The target is a DUF6894 domain-containing protein from Hyphomicrobiales.

Target sequence (its residues carry no prefix): MPRFYFNLVTGSGVVVDPEGTELATLDEARSEAIFDARTLMSEAVLRGRDISDQQIHICDDAGTLLAIVGFGDAIRRCE

Starting antibody Fv (heavy chain H:, light chain L:, each numbered sequentially): VH: QVQLVQSGAEVKKPGASVKVSCKAFGYTFTDHYIHWVRQAPGQGLEWVGWIDPDDGDTRYAQKFQGRVTMTRDTSISTAYMELSRLRSDDTAVYYCARMGPLRGRALGSWGQGTMVTVSS VL: DIQMTQSPSSVSASVGDRVTIACQASQYIDAFLNWYQQRPGKAPQLLIYAARFLQSGVPSRFSGSGSGTDFTLTINSLQPEDFATYYCQQHSYDSSTFGGGTKLEIK

All structures and binding outcomes here are computed predictions, not measurements.

## Variant 1: CDR-L1

The change is L:alanine 31 to serine. The alanine rests against target Phe35. Once this change is made, the predicted interaction stays about as it was. Serine keeps the same contact, suggesting that either small side chain fits beside the ring. The starting design remains the incumbent.

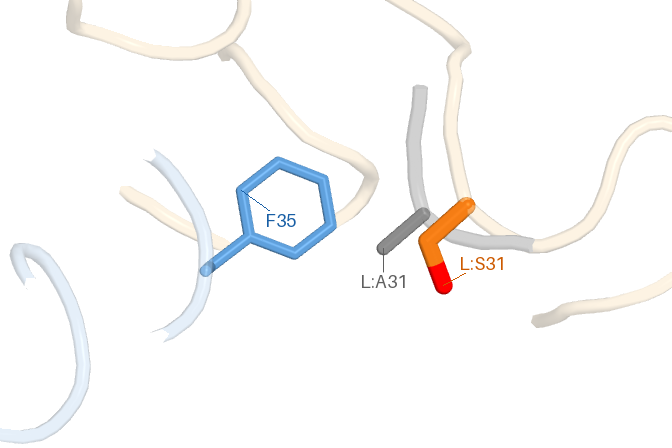
L:alanine 31 to serine beside Phe35, with the old side chain gray, the new one orange and the target blue. The close-ups each come from a single predicted structure, whose polar contacts are dashed; some don't hold up in repeat predictions, and the text doesn't count them.

## Variant 2: CDR-H3 and CDR-L2

The changes are H:leucine 102 to valine, H:glycine 104 to aspartate, H:arginine 105 to lysine and L:phenylalanine 53 to leucine. H:Leu102 nestles against Phe6, Asp36 and Ile56, and the H:Gly104 backbone hydrogen-bonds to Asp36. H:Arg105 lies along Thr39 and Leu40 and salt-bridges Glu43, while L:Phe53 contacts Glu32.

What these changes do, basically, is reduce predicted binding sharply. No reliable bound arrangement emerges. An aspartate beside Asp36 could be repelled, but no single change can be blamed. The incumbent stays.

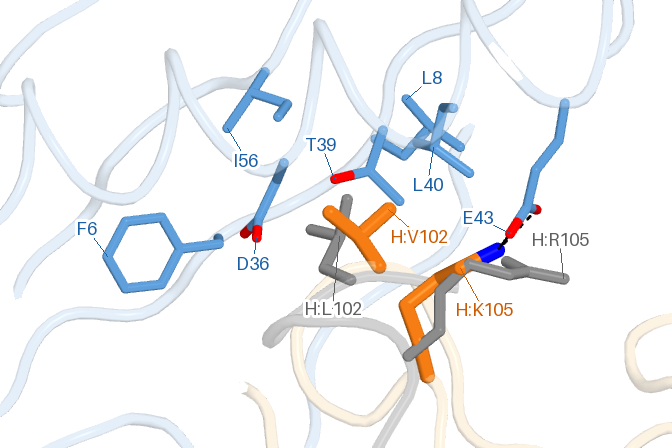
H:leucine 102 to valine and H:arginine 105 to lysine, with target Phe6, Asp36, Leu40 and Glu43.

## Variant 3: CDR-L2

The change is L:serine 56 to glutamine, at a position that hydrogen-bonds to Arg3. It is roughly neutral for predicted binding. Glutamine also bonds to Arg3, so this target loop seems to accept a short or a longer polar partner. Serine is retained.

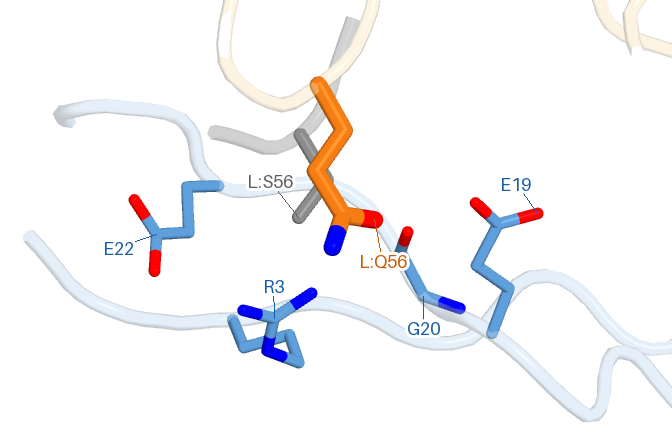
L:serine 56 to glutamine, with target Arg3, Glu19, Gly20 and Glu22.

## Variant 4: CDR-H1 and CDR-H3

This variant combines H:aspartate 31 to serine, H:leucine 102 to valine, H:arginine 103 to glycine and H:glycine 104 to histidine. H:Asp31 touches Val15, and H:Leu102 touches Phe6, Asp36 and Ile56. H:Arg103 salt-bridges Asp17 and hydrogen-bonds to Thr21 and the Gly20 backbone. The backbones of H:Arg103 and H:Gly104 both bond to Asp36.

In this variant, the modelled interaction is greatly weakened. The pose is too uncertain to assign contacts. Losing the arginine's polar bonds and crowding the glycine position are plausible causes, though neither is isolated. None of the changes is kept.

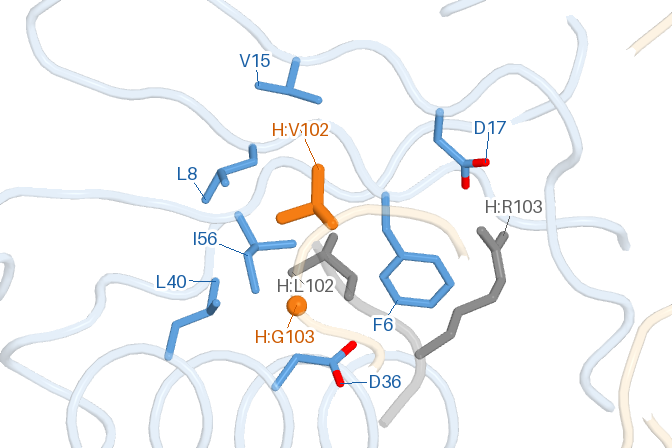
H:arginine 103 to glycine and H:leucine 102 to valine, overlaid on the incumbent's pose near target Phe6, Asp17, Asp36 and Ile56.

## Variant 5: CDR-H1

The change is H:glycine 26 to tyrosine. The glycine has no consistent target contact. Once tyrosine is in place, expected binding is essentially preserved. The ring only grazes Pro18, probably too far out for its bulk to matter. Glycine stays.

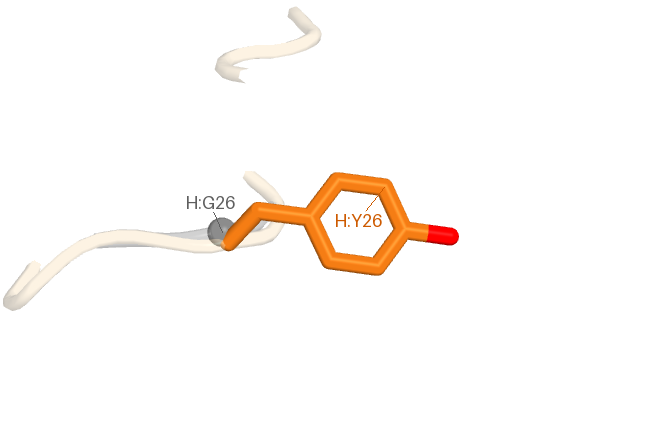
H:glycine 26 to tyrosine, with no target residue near enough to draw.

## Variant 6: CDR-L2

The change is L:phenylalanine 53 to methionine, replacing a ring that leans on Glu32. What it does is leave computed binding about where it was. Methionine brushes Leu23 and Glu32, which suggests the ring is dispensable here. The incumbent is unchanged.

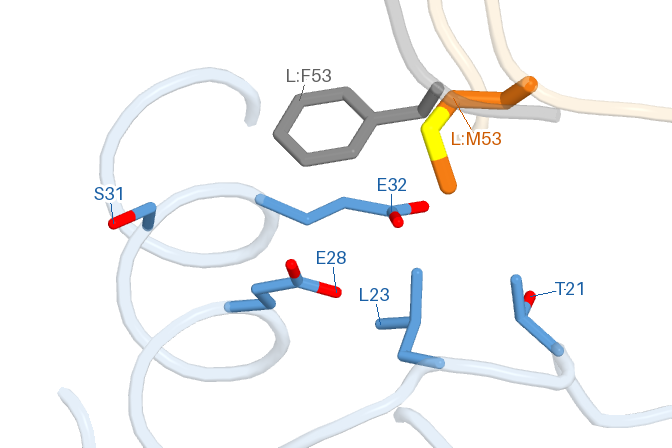
L:phenylalanine 53 to methionine, with target Leu23, Glu28 and Glu32.

## Variant 7: CDR-H3

The change is H:proline 101 to isoleucine. Proline makes only glancing contact with Leu8, Val15 and Leu40. The change is favorable for predicted binding.

Isoleucine settles against Val15, and its branched side chain probably fills this hydrophobic patch better. Elsewhere, Arg47 gains a salt bridge from H:Asp57 and a hydrogen bond from L:Tyr93, while H:Asp31 leaves Val15, so a shift in seating may contribute. This variant becomes the incumbent.

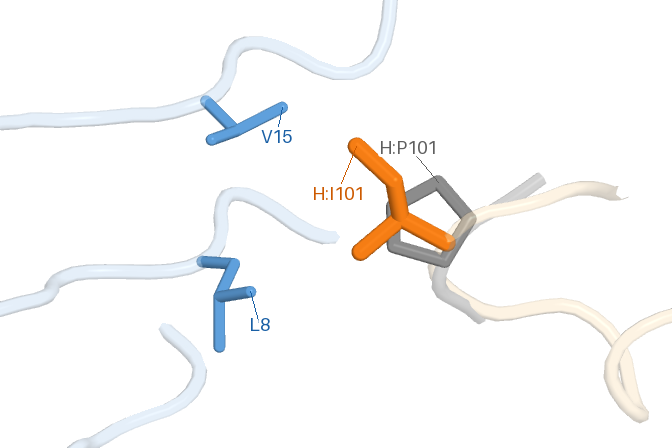
H:proline 101 to isoleucine, with target Leu8 and Val15.

## Variant 8: Both chains

The changes are H:aspartate 57 to glutamate, H:arginine 103 to glutamate, L:phenylalanine 32 to arginine and L:tyrosine 49 to proline. H:Asp57 pairs with Arg47, and H:Arg103 engages Asp17, Gly20, Thr21 and Asp36. L:Phe32 covers Phe35 and Thr39, while the framework residue L:Tyr49 hydrogen-bonds to Thr21 and Glu32.

In this variant, the predicted interaction is weakened. H:Glu57 keeps the salt bridge, but H:Glu103 puts a negative charge near Asp17. L:Arg32 retains only Phe35, and L:Pro49 makes no lasting contact. Repulsion and lost hydrogen bonds may both contribute. The incumbent stands.

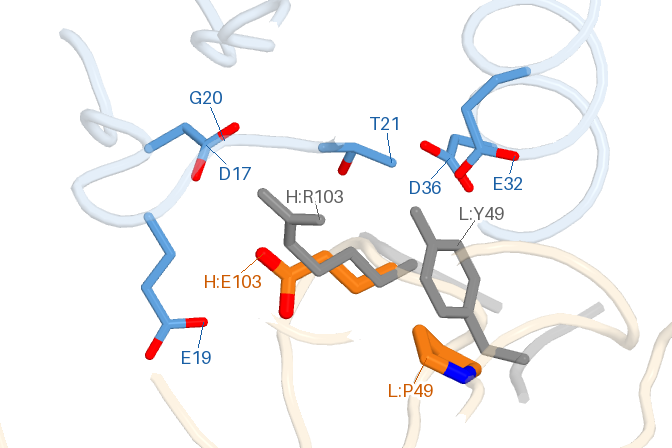
H:arginine 103 to glutamate and L:tyrosine 49 to proline, with target Asp17, Thr21, Glu32 and Asp36.

## Variant 9: CDR-L2

The change is L:phenylalanine 53 to arginine. In the incumbent, the ring lies against Leu23 and Glu32. Once the change is made, the modelled interaction is about as strong as before. Arginine salt-bridges Glu32 and H:Asp31 regains Val15, but L:Tyr49 loses its bond to Thr21. These effects may cancel, and the change is not kept.

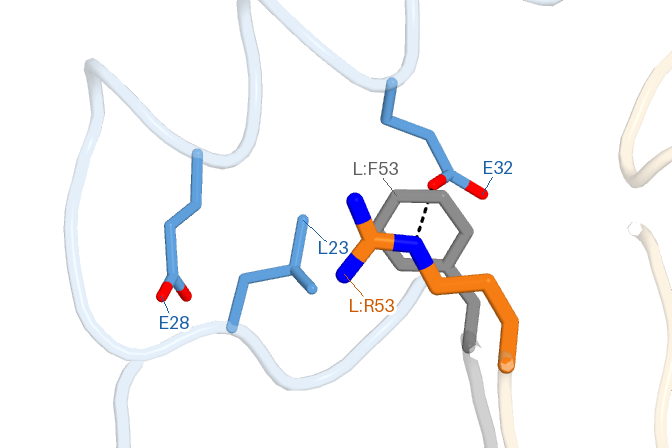
L:phenylalanine 53 to arginine, with target Leu23, Glu28 and Glu32.

## Variant 10: CDR-L1

The change is L:phenylalanine 32 to tyrosine, where the ring sits on the helix residues Phe35 and Thr39. What it does is boost predicted binding. Tyrosine keeps both contacts and adds a hydrogen bond to Thr39. The likely benefit is a polar bond gained without sacrificing aromatic packing. L:Tyr32 is carried forward.

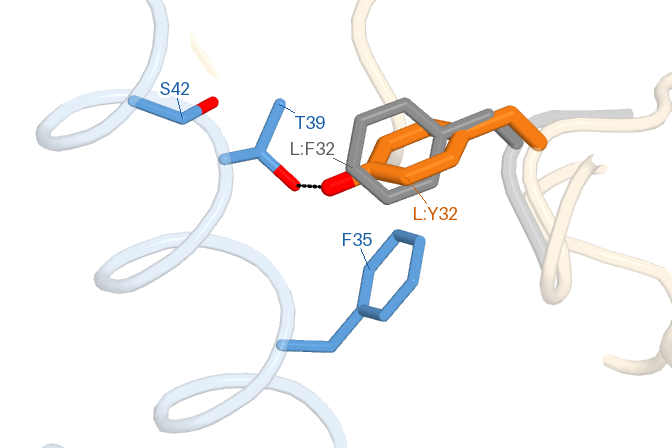
L:phenylalanine 32 to tyrosine, with target Phe35, Thr39 and Ser42.

## Variant 11: Both chains

The changes are H:histidine 32 to serine, H:tyrosine 33 to tryptophan, H:leucine 102 to histidine and L:histidine 91 to tyrosine. H:His32 has no stable contact, and H:Tyr33 hydrogen-bonds to Arg47. H:Leu102 meets Phe6, Asp36 and Ile56, while L:His91 now only skims Glu43.

The combination is favorable for computed binding. H:His102 keeps Phe6 and Asp36, gives up Ile56 and hydrogen-bonds to Asp17. L:Tyr91 presses against Glu43 and hydrogen-bonds to it. H:Trp33 lightly touches Glu43 and Arg47, and H:Ser32 stays out of contact.

Elsewhere, H:Val2 reaches Pro18 and Glu19, and H:Tyr27 reaches Pro18. H:Arg103 loses its Asp17 salt bridge, and L:Phe53 loosens from Leu23 and Glu32. New hydrogen bonds to target carboxylates may explain the gain, but the credit belongs to the set. All four changes enter the incumbent.

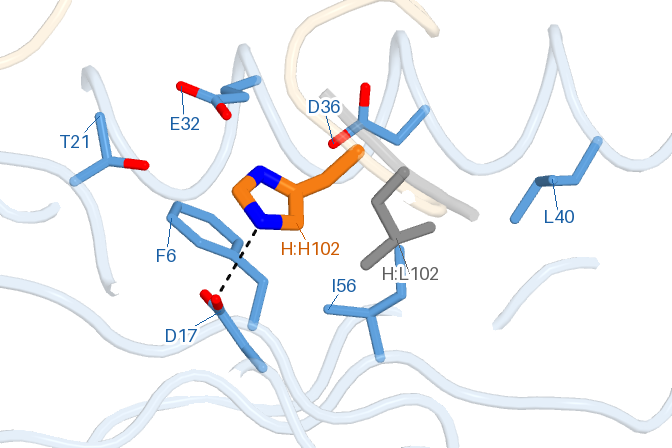
H:leucine 102 to histidine, with target Phe6, Asp17, Asp36 and Ile56.

## Variant 12: CDR-H2

The change is H:aspartate 57 to asparagine. The aspartate salt-bridges Arg47. In this variant, the predicted interaction is weakened.

Asparagine scarcely reaches Arg47. H:Trp33 gains contact with Glu43, but L:Tyr93 loses its packing against Glu43 and Arg47, and L:Asp94 approaches the like-charged Glu43. Asparagine is similar in size to aspartate, and glutamate kept the bridge in variant 8, so the negative charge probably matters. H:Asp57 stays.

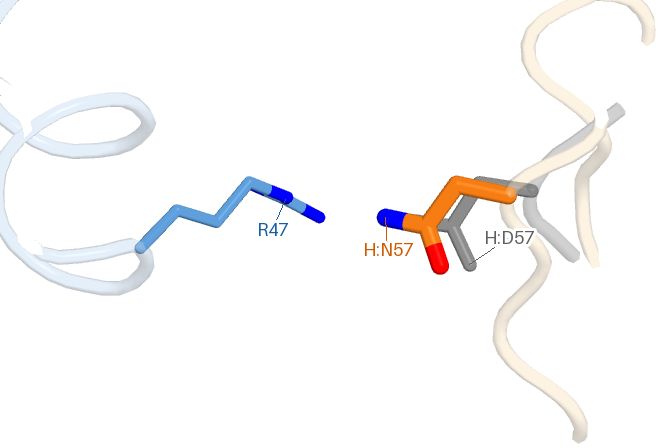
H:aspartate 57 to asparagine, with target Arg47.

## Variant 13: Both chains

The changes are H:tryptophan 33 to tyrosine, H:histidine 102 to valine, H:arginine 103 to glycine and L:tyrosine 32 to leucine. H:Trp33 grazes Glu43 and Arg47, and H:His102 contacts Phe6, Asp17 and Asp36. H:Arg103 now salt-bridges Glu19 and hydrogen-bonds to Gly20, Thr21, Glu32 and Asp36. L:Tyr32 holds Phe35 and Thr39.

Once these changes are made, the modelled interaction is undermined. H:Val102 loses Asp17, H:Gly103 keeps only its backbone bond to Asp36, and L:Leu32 packs without bonding to Thr39. H:Tyr33 bonds to Arg47, but H:Asp52 loses its bridge to that residue and L:Tyr91 its bond to Glu43. Some new packing elsewhere apparently cannot offset the lost polar contacts. The incumbent stays.

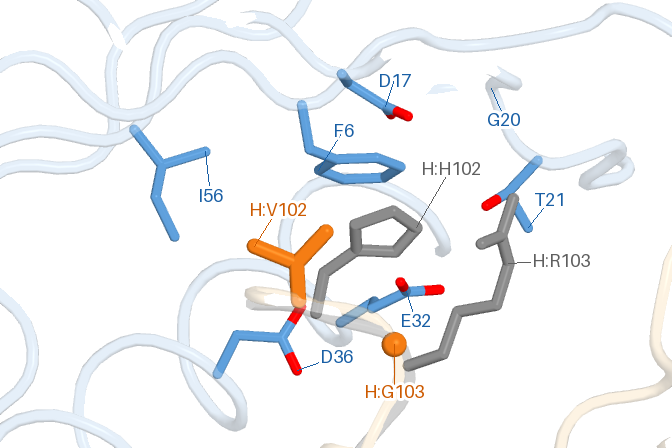
H:histidine 102 to valine and H:arginine 103 to glycine, with target Phe6, Asp17, Gly20, Thr21 and Asp36.

## Variant 14: CDR-L2

The change is again L:phenylalanine 53 to methionine. The ring now only brushes Leu23. What the change does this time is boost predicted binding. Methionine lightly touches Leu23 and Glu32, just as in the neutral variant 6, so the contacts do not explain the gain. Its effect appears to depend on the surrounding design. L:Met53 is kept.

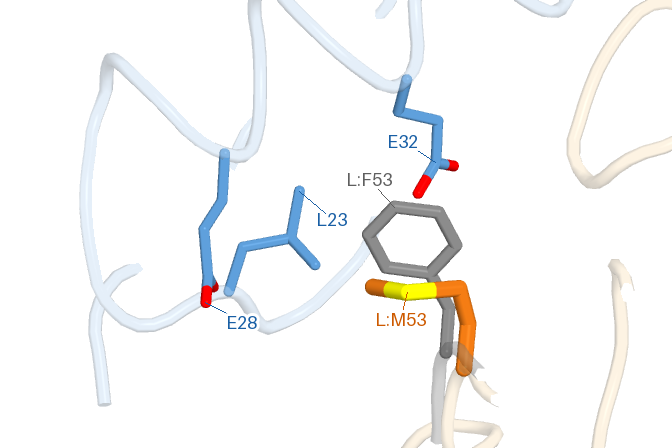
L:phenylalanine 53 to methionine, with target Leu23, Glu28 and Glu32.

## Variant 15: CDR-H3

The change is H:histidine 102 to lysine. The histidine rests against Asp17. The change is strongly unfavorable for predicted binding.

Lysine lies against Asp36 instead. H:Arg103 trades Glu19 and Gly20 for Glu32 and Phe35, H:Ile101 leaves Val15, and H:Arg105 gains packing against Glu43. Despite the nearby acids, a long charged side chain seems to unsettle the loop at a site that accommodates leucine or histidine. Histidine stays.

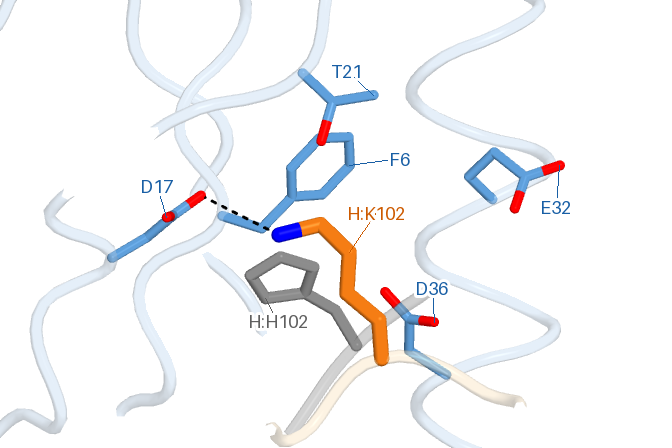
H:histidine 102 to lysine, with target Phe6, Asp17, Glu32 and Asp36.

## The resulting design

Variant 14 is the best overall, with predicted binding far better than that of the starting design. It carries H:Ser32, H:Trp33, H:Ile101, H:His102, L:Tyr32, L:Met53 and L:Tyr91.

Final sequence: VH: QVQLVQSGAEVKKPGASVKVSCKAFGYTFTDSWIHWVRQAPGQGLEWVGWIDPDDGDTRYAQKFQGRVTMTRDTSISTAYMELSRLRSDDTAVYYCARMGIHRGRALGSWGQGTMVTVSS VL: DIQMTQSPSSVSASVGDRVTIACQASQYIDAYLNWYQQRPGKAPQLLIYAARMLQSGVPSRFSGSGSGTDFTLTINSLQPEDFATYYCQQYSYDSSTFGGGTKLEIK

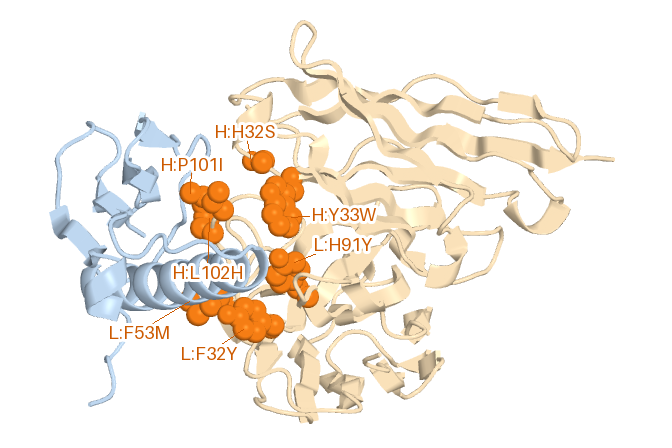
The whole final complex, with the target pale blue, the binder pale orange and the changed side chains as orange spheres.

The predictions favor an interface centred on CDR-H3. Hydrophobic H:Ile101 covers Leu8, Val15 and Leu40, and the compact ring of H:His102 sits at Asp17. H:Arg103 grips the loop from Glu19 to Thr21, its backbone and that of H:Gly104 bond to Asp36, and H:Arg105 pairs with Glu43. These arginines and the glycine are changed only in groups, so their individual importance is inferred.

Around this core, the predictions favor tyrosines that both pack and hydrogen-bond along the target helix: L:Tyr32 at Phe35 and Thr39 and, as part of a combined change, L:Tyr91 at Glu43. They also favor acids opposite the target's arginines, most clearly H:Asp57 at Arg47, joined by H:Asp52 there and H:Asp55 at Arg49. At the edge, L:Met53 helps only in the later design.

The predictions argue against neutralizing H:Asp57 or replacing H:His102 with lysine. Less directly, they discourage removing or reversing the charge of H:Arg103 and adding bulk at H:Gly104.